# Nanobody mutants against a Streptomyces peptidoglycan binding-like domain-containing protein

Target, a peptidoglycan binding-like domain-containing protein from Streptomyces: MTAGAAVLTVGLGASPASAKASDGFVRGYDKFTDDFDDEGTLSTTVNEKSNATCLWQSILWAEGINASRDSVDGVFGDRTAEATRILQDRWGLTNDGVVGKGTFAEAGDRLEYRNGSTFRGEELGVTYRGSKYAIWLYRDVQGRYQFRDGNGDMRIAGYDHWTCTT

Starting nanobody, numbered sequentially rather than by an antibody scheme: DVQLVESGGGLVQAGGSLRLSCAASGFTFSDDDMYWGRQAPGKGREWVSGIDGDGEFIAYASSVKGRFTISRDNAKNTLYLQMNNLKPEDTALYYCAKVINRKAPELYWGQGTQVTVSS

Structure prediction before any mutation:
Amino acid sequence: MTAGAAVLTVGLGASPASAKASDGFVRGYDKFTDDFDDEGTLSTTVNEKSNATCLWQSILWAEGINASRDSVDGVFGDRTAEATRILQDRWGLTNDGVVGKGTFAEAGDRLEYRNGSTFRGEELGVTYRGSKYAIWLYRDVQGRYQFRDGNGDMRIAGYDHWTCTT
Amino acid sequence: DVQLVESGGGLVQAGGSLRLSCAASGFTFSDDDMYWGRQAPGKGREWVSGIDGDGEFIAYASSVKGRFTISRDNAKNTLYLQMNNLKPEDTALYYCAKVINRKAPELYWGQGTQVTVSS
Repeated sequence: MTAGAAVLTVGLGASPASAKASDGFVRGYDKFTDDFDDEGTLSTTVNEKSNATCLWQSILWAEGINASRDSVDGVFGDRTAEATRILQDRWGLTNDGVVGKGTFAEAGDRLEYRNGSTFRGEELGVTYRGSKYAIWLYRDVQGRYQFRDGNGDMRIAGYDHWTCTT
Repeated sequence: DVQLVESGGGLVQAGGSLRLSCAASGFTFSDDDMYWGRQAPGKGREWVSGIDGDGEFIAYASSVKGRFTISRDNAKNTLYLQMNNLKPEDTALYYCAKVINRKAPELYWGQGTQVTVSS
């Protein structure tokens, strides 16, 4: 005889939020599953040197496409564009090598709860579950996504600055 | 079946301490992240603390940081919450939990143990 699991759906934080998506950072509020839905653009000509690019290259690494941490340098060059096209093709997206809203949103579908609270003013830990590796991400009290770069240093995924290192 | 059974609650004076336990069964405890939450009268349930399977990442709600300590003993399948310097606002039904859907997220909660802090 099998008893079903007792399931209580309880929000980890619940408050209305007025959020500024893409206000210079990869950012979100409330539920995390849509946090990447309006992010981008990253390309060889747009935000091409940025910590947001560094986060994207980490995602490519987690998907097994960038073979080396040396390619997680925050510079969106031709190698990153080609790796992006490969991942876009794998995901059934337009394979233009440009990380727009559609491509970033598809990555967002791979976010999983790890720890913390969605409540405003609290930290939230999520995992990006790549097909090959997982990456630990943090959403800080201002809603900005943080990650460890290839050298292990914690970085905020901003569009307007480039501090990540290999 | 997943079972989470909390114990150790009670009535305590402000400034006092309690240690809560959560006995877990029906899953591989050491593989799972574990959490404490609480629900005060008239309020929604709030996350209090979390700890990953190997204990390397621990987080606390800002209201309890520095006063509460989460820990686990994987050999005994038991989760703990040491609560020090208790305040009347810590009065709540305390639950341990595990995640069952990492997308919602959706957690499986135990039945809870009552903590009442009097002034």

All structures and binding outcomes here were predicted by computation, and none was measured.

## CDR2 and CDR1 beside target Asn115

The predicted outcome for glycine 50 to arginine, with the starting nanobody as the parent sequence, was a large loss. Gly50, in CDR2, had only grazed target Asn115, and the mutant could not be placed on the target with confidence. A long, charged side chain probably had no room where the parent carried only a hydrogen, and glycine stayed.

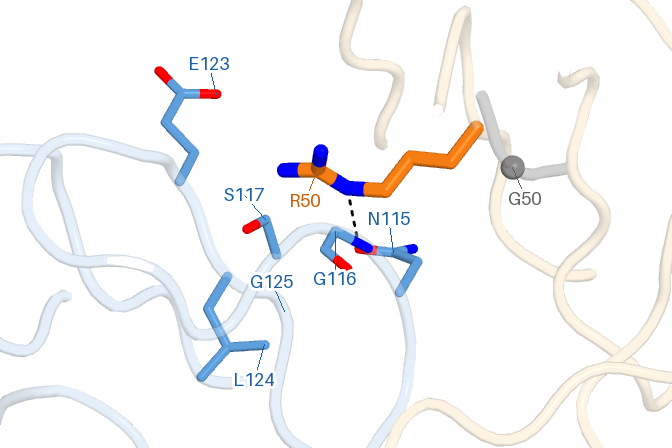
Glycine 50 to arginine near target Asn115, Gly116, Ser117 and Glu123, with the old side chain gray, the new one orange and target residues blue. Only one of the repeated predictions is pictured each time, with dashes for its possible hydrogen bonds; only those that persist from model to model count as bonds in the text.

The tyrosine 35 to tryptophan mutant was dropped, as it was predicted to bind far worse than the parent sequence. Tyr35, in CDR1, had rested against target Tyr113 and Asn115 and hydrogen-bonded to the backbone of target Arg114. Tryptophan gave no reliable binding mode. It is bulkier and lacks the hydroxyl, so it may have spoiled both the fit and the bond.

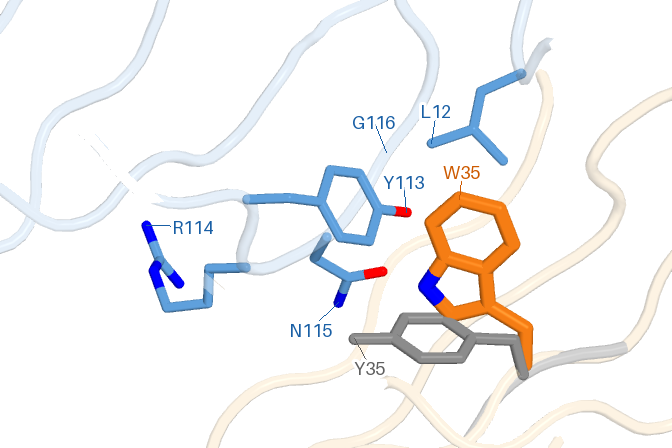
Tyrosine 35 to tryptophan, laid onto the parent's pose, with target Tyr113, Arg114 and Asn115.

## CDR3 near target Leu8 and Tyr113

The leucine 107 to isoleucine mutant was expected to bind far more weakly than the parent sequence and was set aside. Leu107, in CDR3, had made only glancing contact with target Leu8, yet the mutant yielded no trustworthy complex. So slight a contact did not explain the loss, although branching next to the backbone may have disturbed the loop.

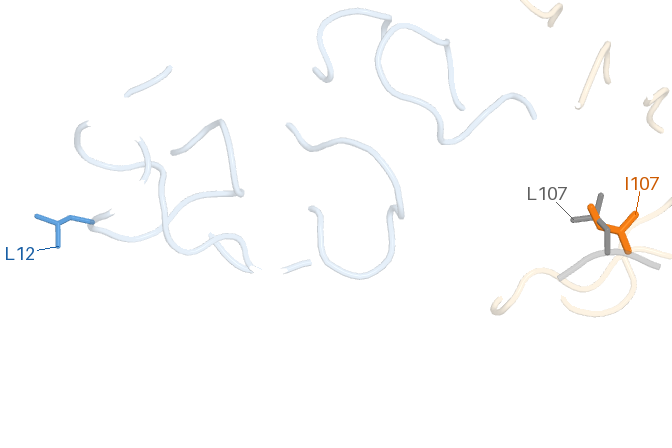
Leucine 107 to isoleucine, with target Leu12.

The prediction for leucine 107 to phenylalanine was that it strengthened binding, and this mutant became the parent sequence. The nanobody shifted on the target, and where leucine had brushed target Leu8, Phe107 lay against target Tyr113. Two aromatic rings can share a broad nonpolar surface, which plausibly gave CDR3 a firmer seat on this target strand.

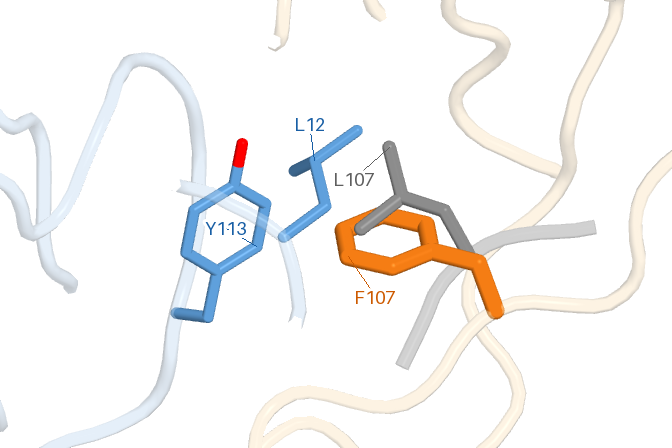
Leucine 107 to phenylalanine, with target Leu12 and Tyr113.

## CDR1 at target Arg114, and the flanks of CDR3

As a result of aspartate 33 to tryptophan, predicted affinity was neither clearly gained nor lost, so aspartate stayed. Asp33, in CDR1, had scarcely reached target Arg114, whereas the indole spread across target Arg114, Asn115 and Trp136. The pose moved, however, and binder Gly50 lost a backbone hydrogen bond to target Asn115. The added packing and the lost bond may have cancelled out.

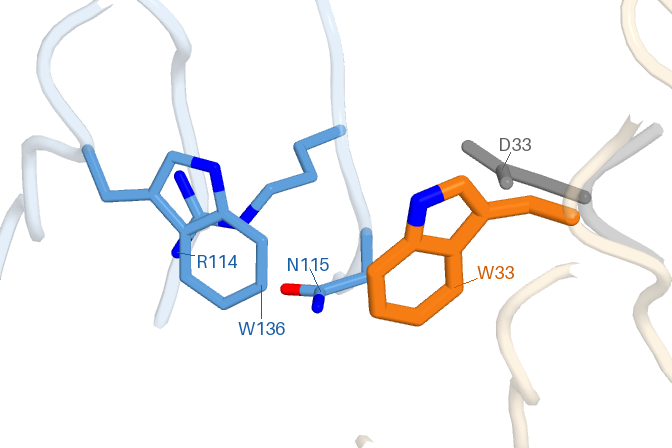
Aspartate 33 to tryptophan, with target Arg114, Asn115 and Trp136.

Set against the parent sequence, the glutamate 106 to aspartate mutant was modelled to bind about the same and was not kept. Glu106, in CDR3, had touched target Val7 in the starting complex, but with Phe107 present neither acid held a lasting contact. A salt bridge between binder Lys65 and target Glu123 disappeared without evident cost, suggesting that it contributed little.

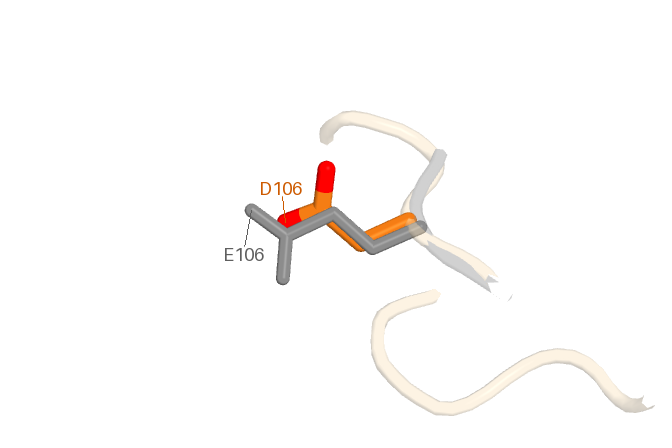
Glutamate 106 to aspartate, with no target residue close enough to be drawn.

For valine 99 to tyrosine, the computed outcome relative to the parent sequence was a large loss. Val99, in CDR3, had sat just within reach of target Tyr113, and the mutant had no dependable placement. The large ring may have crowded the space around that target tyrosine or distorted the base of the loop. Valine was retained.

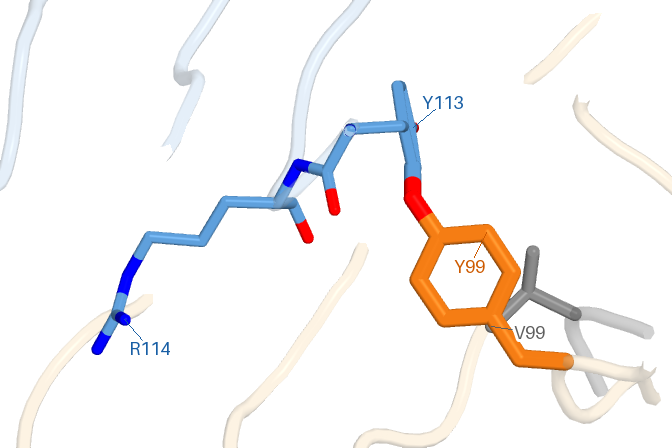
Valine 99 to tyrosine, with target Tyr113 and Arg114.

The isoleucine 100 to valine mutant brought no real gain or loss in predicted binding, leaving the parent sequence unchanged. Ile100, in CDR3, had met target Val7 at the start but no longer engaged the target consistently, and neither did valine. Although the pose shifted, removing one carbon from an unengaged side chain seemed to matter little.

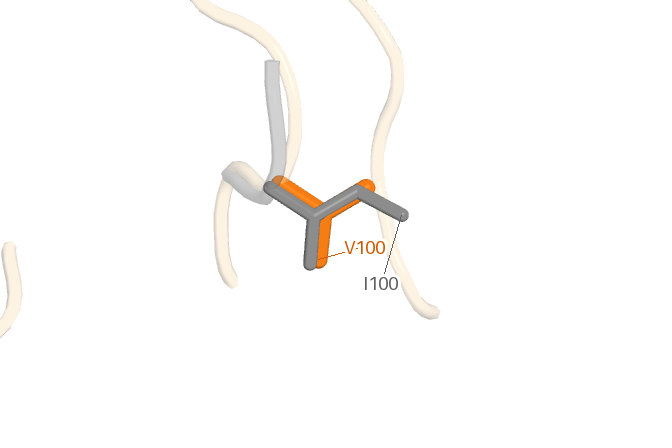
Isoleucine 100 to valine, with no target residue near enough to show.

## The target surface from Trp136 to Tyr113

The aspartate 52 to valine mutant was expected to bind more tightly than the parent sequence, and it took over that role. Asp52, in CDR2, had no stable partner, while valine settled against target Trp136. A small hydrophobic group is easier to bury beside an indole than a carboxylate, which probably helped.

The pose also changed. Binder Asp33 formed a salt bridge with target Arg114, and binder Phe57 gained packing against target Tyr138. On the other hand, binder Arg102 came close to the like charge of target Arg114, and binder Lys65 lost its bridge to target Glu123. The gain may have reflected this whole rearrangement.

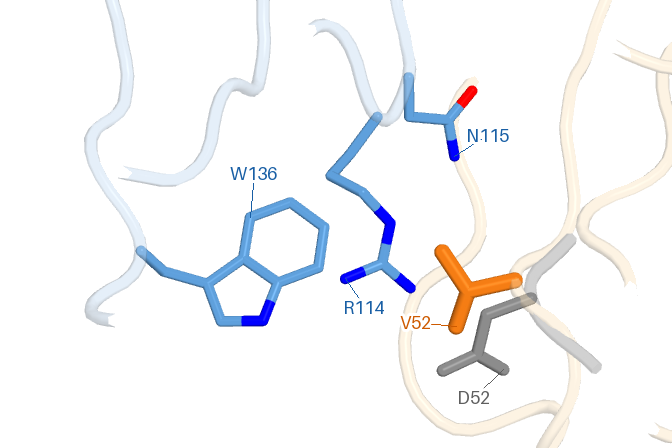
Aspartate 52 to valine, with target Arg114, Asn115 and Trp136.

The prediction for phenylalanine 107 to methionine was that it greatly weakened binding, so the parent sequence stood. Methionine still leaned on target Tyr113, but binder Val52 came off target Trp136 and binder Arg102 lost its packing against target Tyr113. A flexible chain could apparently reach the tyrosine without supporting the wider interface as the rigid ring had.

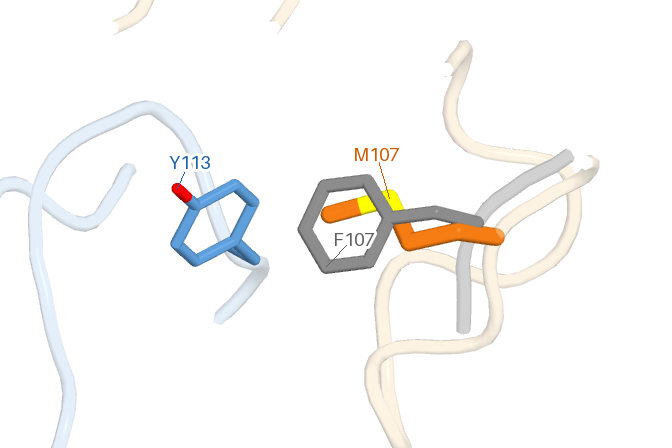
Phenylalanine 107 to methionine, with target Tyr113.

As a result of aspartate 33 to serine, predicted affinity fell, and the mutation was rejected. The salt bridge to target Arg114 gave way to a marginal touch. Binder Phe57 picked up contact with that arginine, but both it and binder Val52 parted from target Trp136. Since tryptophan had been tolerated here in an earlier parent, the position may need either charge or breadth to engage the arginine, and serine offered neither.

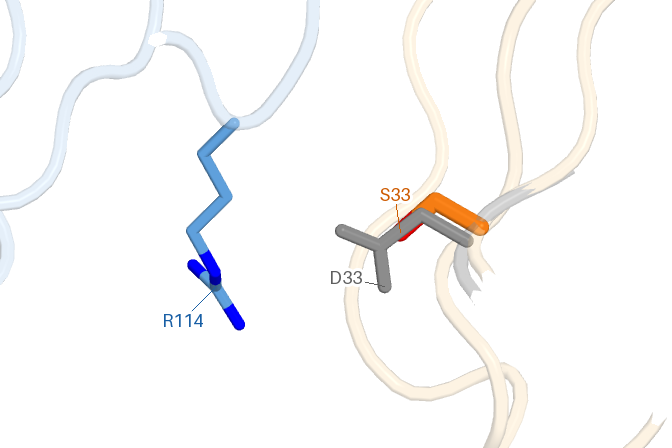
Aspartate 33 to serine, with target Arg114.

## CDR3 at the target helix

Set against the parent sequence, the lysine 103 to arginine mutant was modelled to bind tighter, and it was carried forward. Lys103, in CDR3, had hydrogen-bonded to the backbone of target Asp109 and Leu111. Arginine bonded to the backbone of target Gly108 and Leu111 and also pressed against target Thr33 and Asp109. Its flat guanidinium group, with several hydrogen-bond donors, probably suited the carbonyls where the target helix gives way to a strand. The gain came even though binder Arg102 lost its packing against target Tyr113.

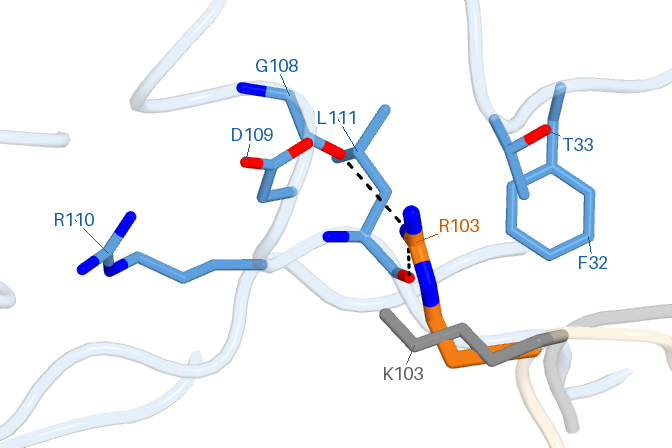
Lysine 103 to arginine, with the old binder laid onto the new pose, beside target Thr33, Gly108, Asp109 and Leu111.

## CDR2 and CDR3 along the target strand from Leu111 to Asn115

The predicted outcome for glycine 53 to aspartate, compared with the parent sequence, was a wash, and glycine stayed. Gly53, in CDR2, had made no persistent contact, and aspartate only skimmed target Arg114 without forming a salt bridge. Binder Arg102 regained its packing against target Tyr113, while binder Val52 drew away from target Arg114 and Asn115, in what looked like an even trade.

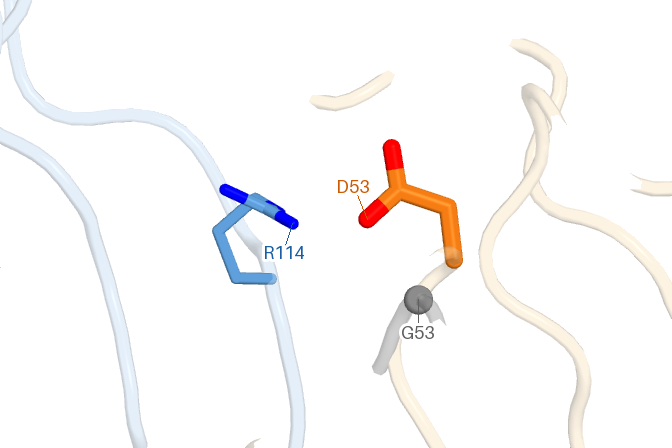
Glycine 53 to aspartate, with target Arg114.

The phenylalanine 107 to valine mutant was dropped, with far worse computed binding than the parent sequence. Valine did not maintain the ring's contact with target Tyr113, presumably being too short. Binder Val99 met that tyrosine instead but evidently could not compensate. In CDR2, Val52 separated from target Arg114, and Phe57 lost its backbone hydrogen bond to target Asn115.

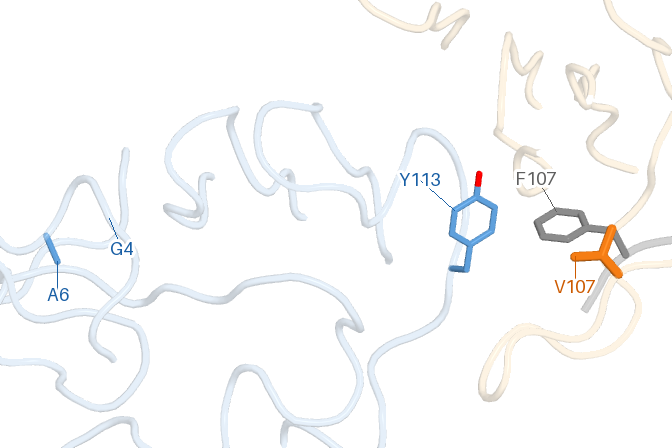
Phenylalanine 107 to valine, with target Gly4, Ala6 and Tyr113.

The isoleucine 51 to valine mutant was expected to bind about as tightly as the parent sequence and was not adopted. Either residue at this CDR2 position made only faint contact with target Asn115. The pose shifted and binder Arg102 recovered its packing against target Tyr113, but that contact again brought no clear benefit.

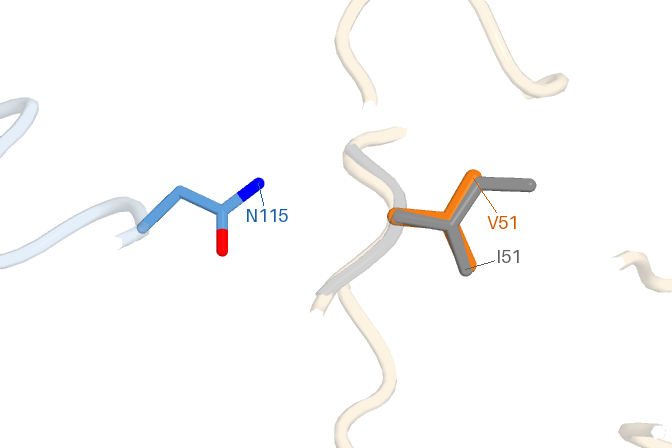
Isoleucine 51 to valine, with the old binder laid onto the new pose, beside target Asn115.

The prediction for phenylalanine 107 to leucine, a return to the starting residue, was that it weakened binding, and the parent sequence was kept. Leucine had no regular contact to replace the ring's hold on target Tyr113, and binder Val52 lost touch with target Asn115. The preference for phenylalanine therefore persisted with Val52 and Arg103 in the binder, suggesting that hydrophobicity alone was not enough.

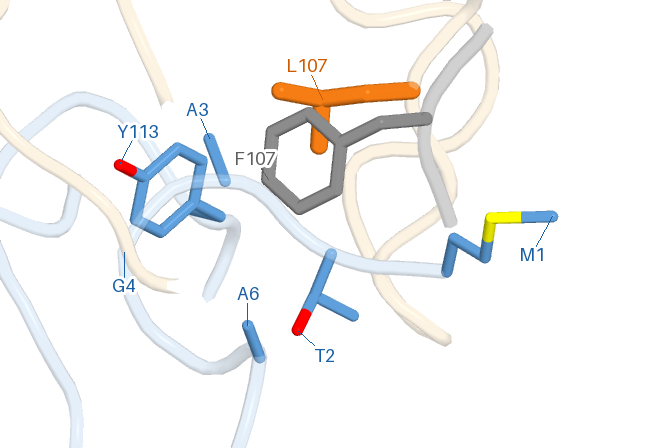
Phenylalanine 107 to leucine, with target Met1 to Gly4, Ala6 and Tyr113.

As a result of arginine 103 to tyrosine, predicted affinity fell far below that of the parent sequence, and arginine stayed. Binder Arg103 had lain against target Thr33 and Asp109 and bonded to the backbone of target Gly108 and Leu111, whereas the mutant gave no convincing complex. A stiff, neutral ring with one hydroxyl probably could not serve the carbonyls that both lysine and arginine had reached.

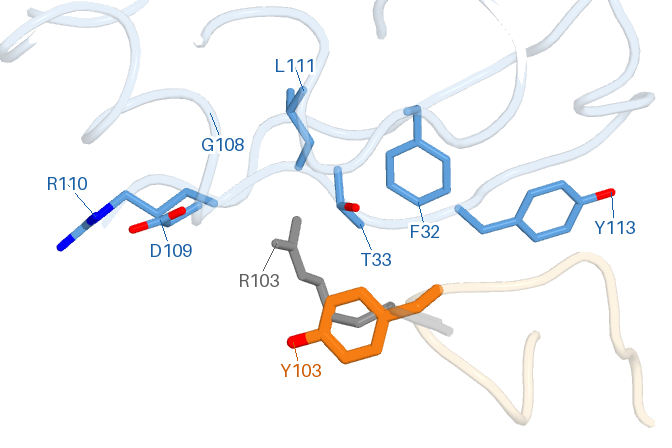
Arginine 103 to tyrosine, with target Thr33, Gly108, Asp109, Leu111 and Tyr113.

## The whole interface

The best design overall combined leucine 107 to phenylalanine, aspartate 52 to valine and lysine 103 to arginine. It was predicted to bind far better than the starting nanobody, and its interface was modelled with confidence.

Final sequence: DVQLVESGGGLVQAGGSLRLSCAASGFTFSDDDMYWGRQAPGKGREWVSGIVGDGEFIAYASSVKGRFTISRDNAKNTLYLQMNNLKPEDTALYYCAKVINRRAPEFYWGQGTQVTVSS

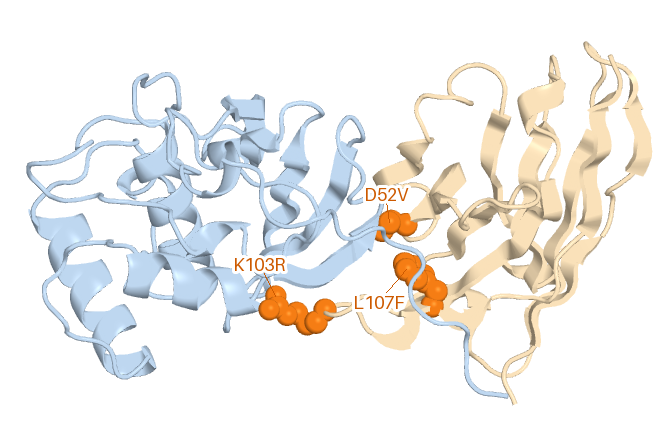
The whole final complex, with the target pale blue, the binder pale orange and the side chains that differ from the start as orange spheres.

The predictions favored a binder built around the target strand from Leu111 to Asn115. Binder Tyr35 and Arg102 hydrogen-bonded to its backbone, and binder Tyr35, Pro105 and Phe107 gathered around target Tyr113. In CDR2, Val52 and Phe57 covered target Asn115 and Trp136. From the framework, Trp47 lay over target Gly116 and Ser117, and Ser62 bonded to target Glu122. Binder positions 47, 57, 62, 102 and 105 were never mutated, so their importance was inferred from contacts alone.

Among the side chains tried in the binder, the predictions favored an aromatic phenylalanine at 107 for target Tyr113, a small hydrophobic valine at 52 for target Trp136, and arginine at 103 for the backbone at the end of the target helix. They also favored keeping aspartate at 33 opposite target Arg114, along with tyrosine at 35, glycine at 50 and valine at 99. Modest changes at binder positions 51, 53, 100 and 106 made little difference. The choices they disfavored in the binder were bulkier residues at 35, 50 and 99, serine at 33, tyrosine in place of the positive charge at 103, and every nonaromatic side chain tried at 107.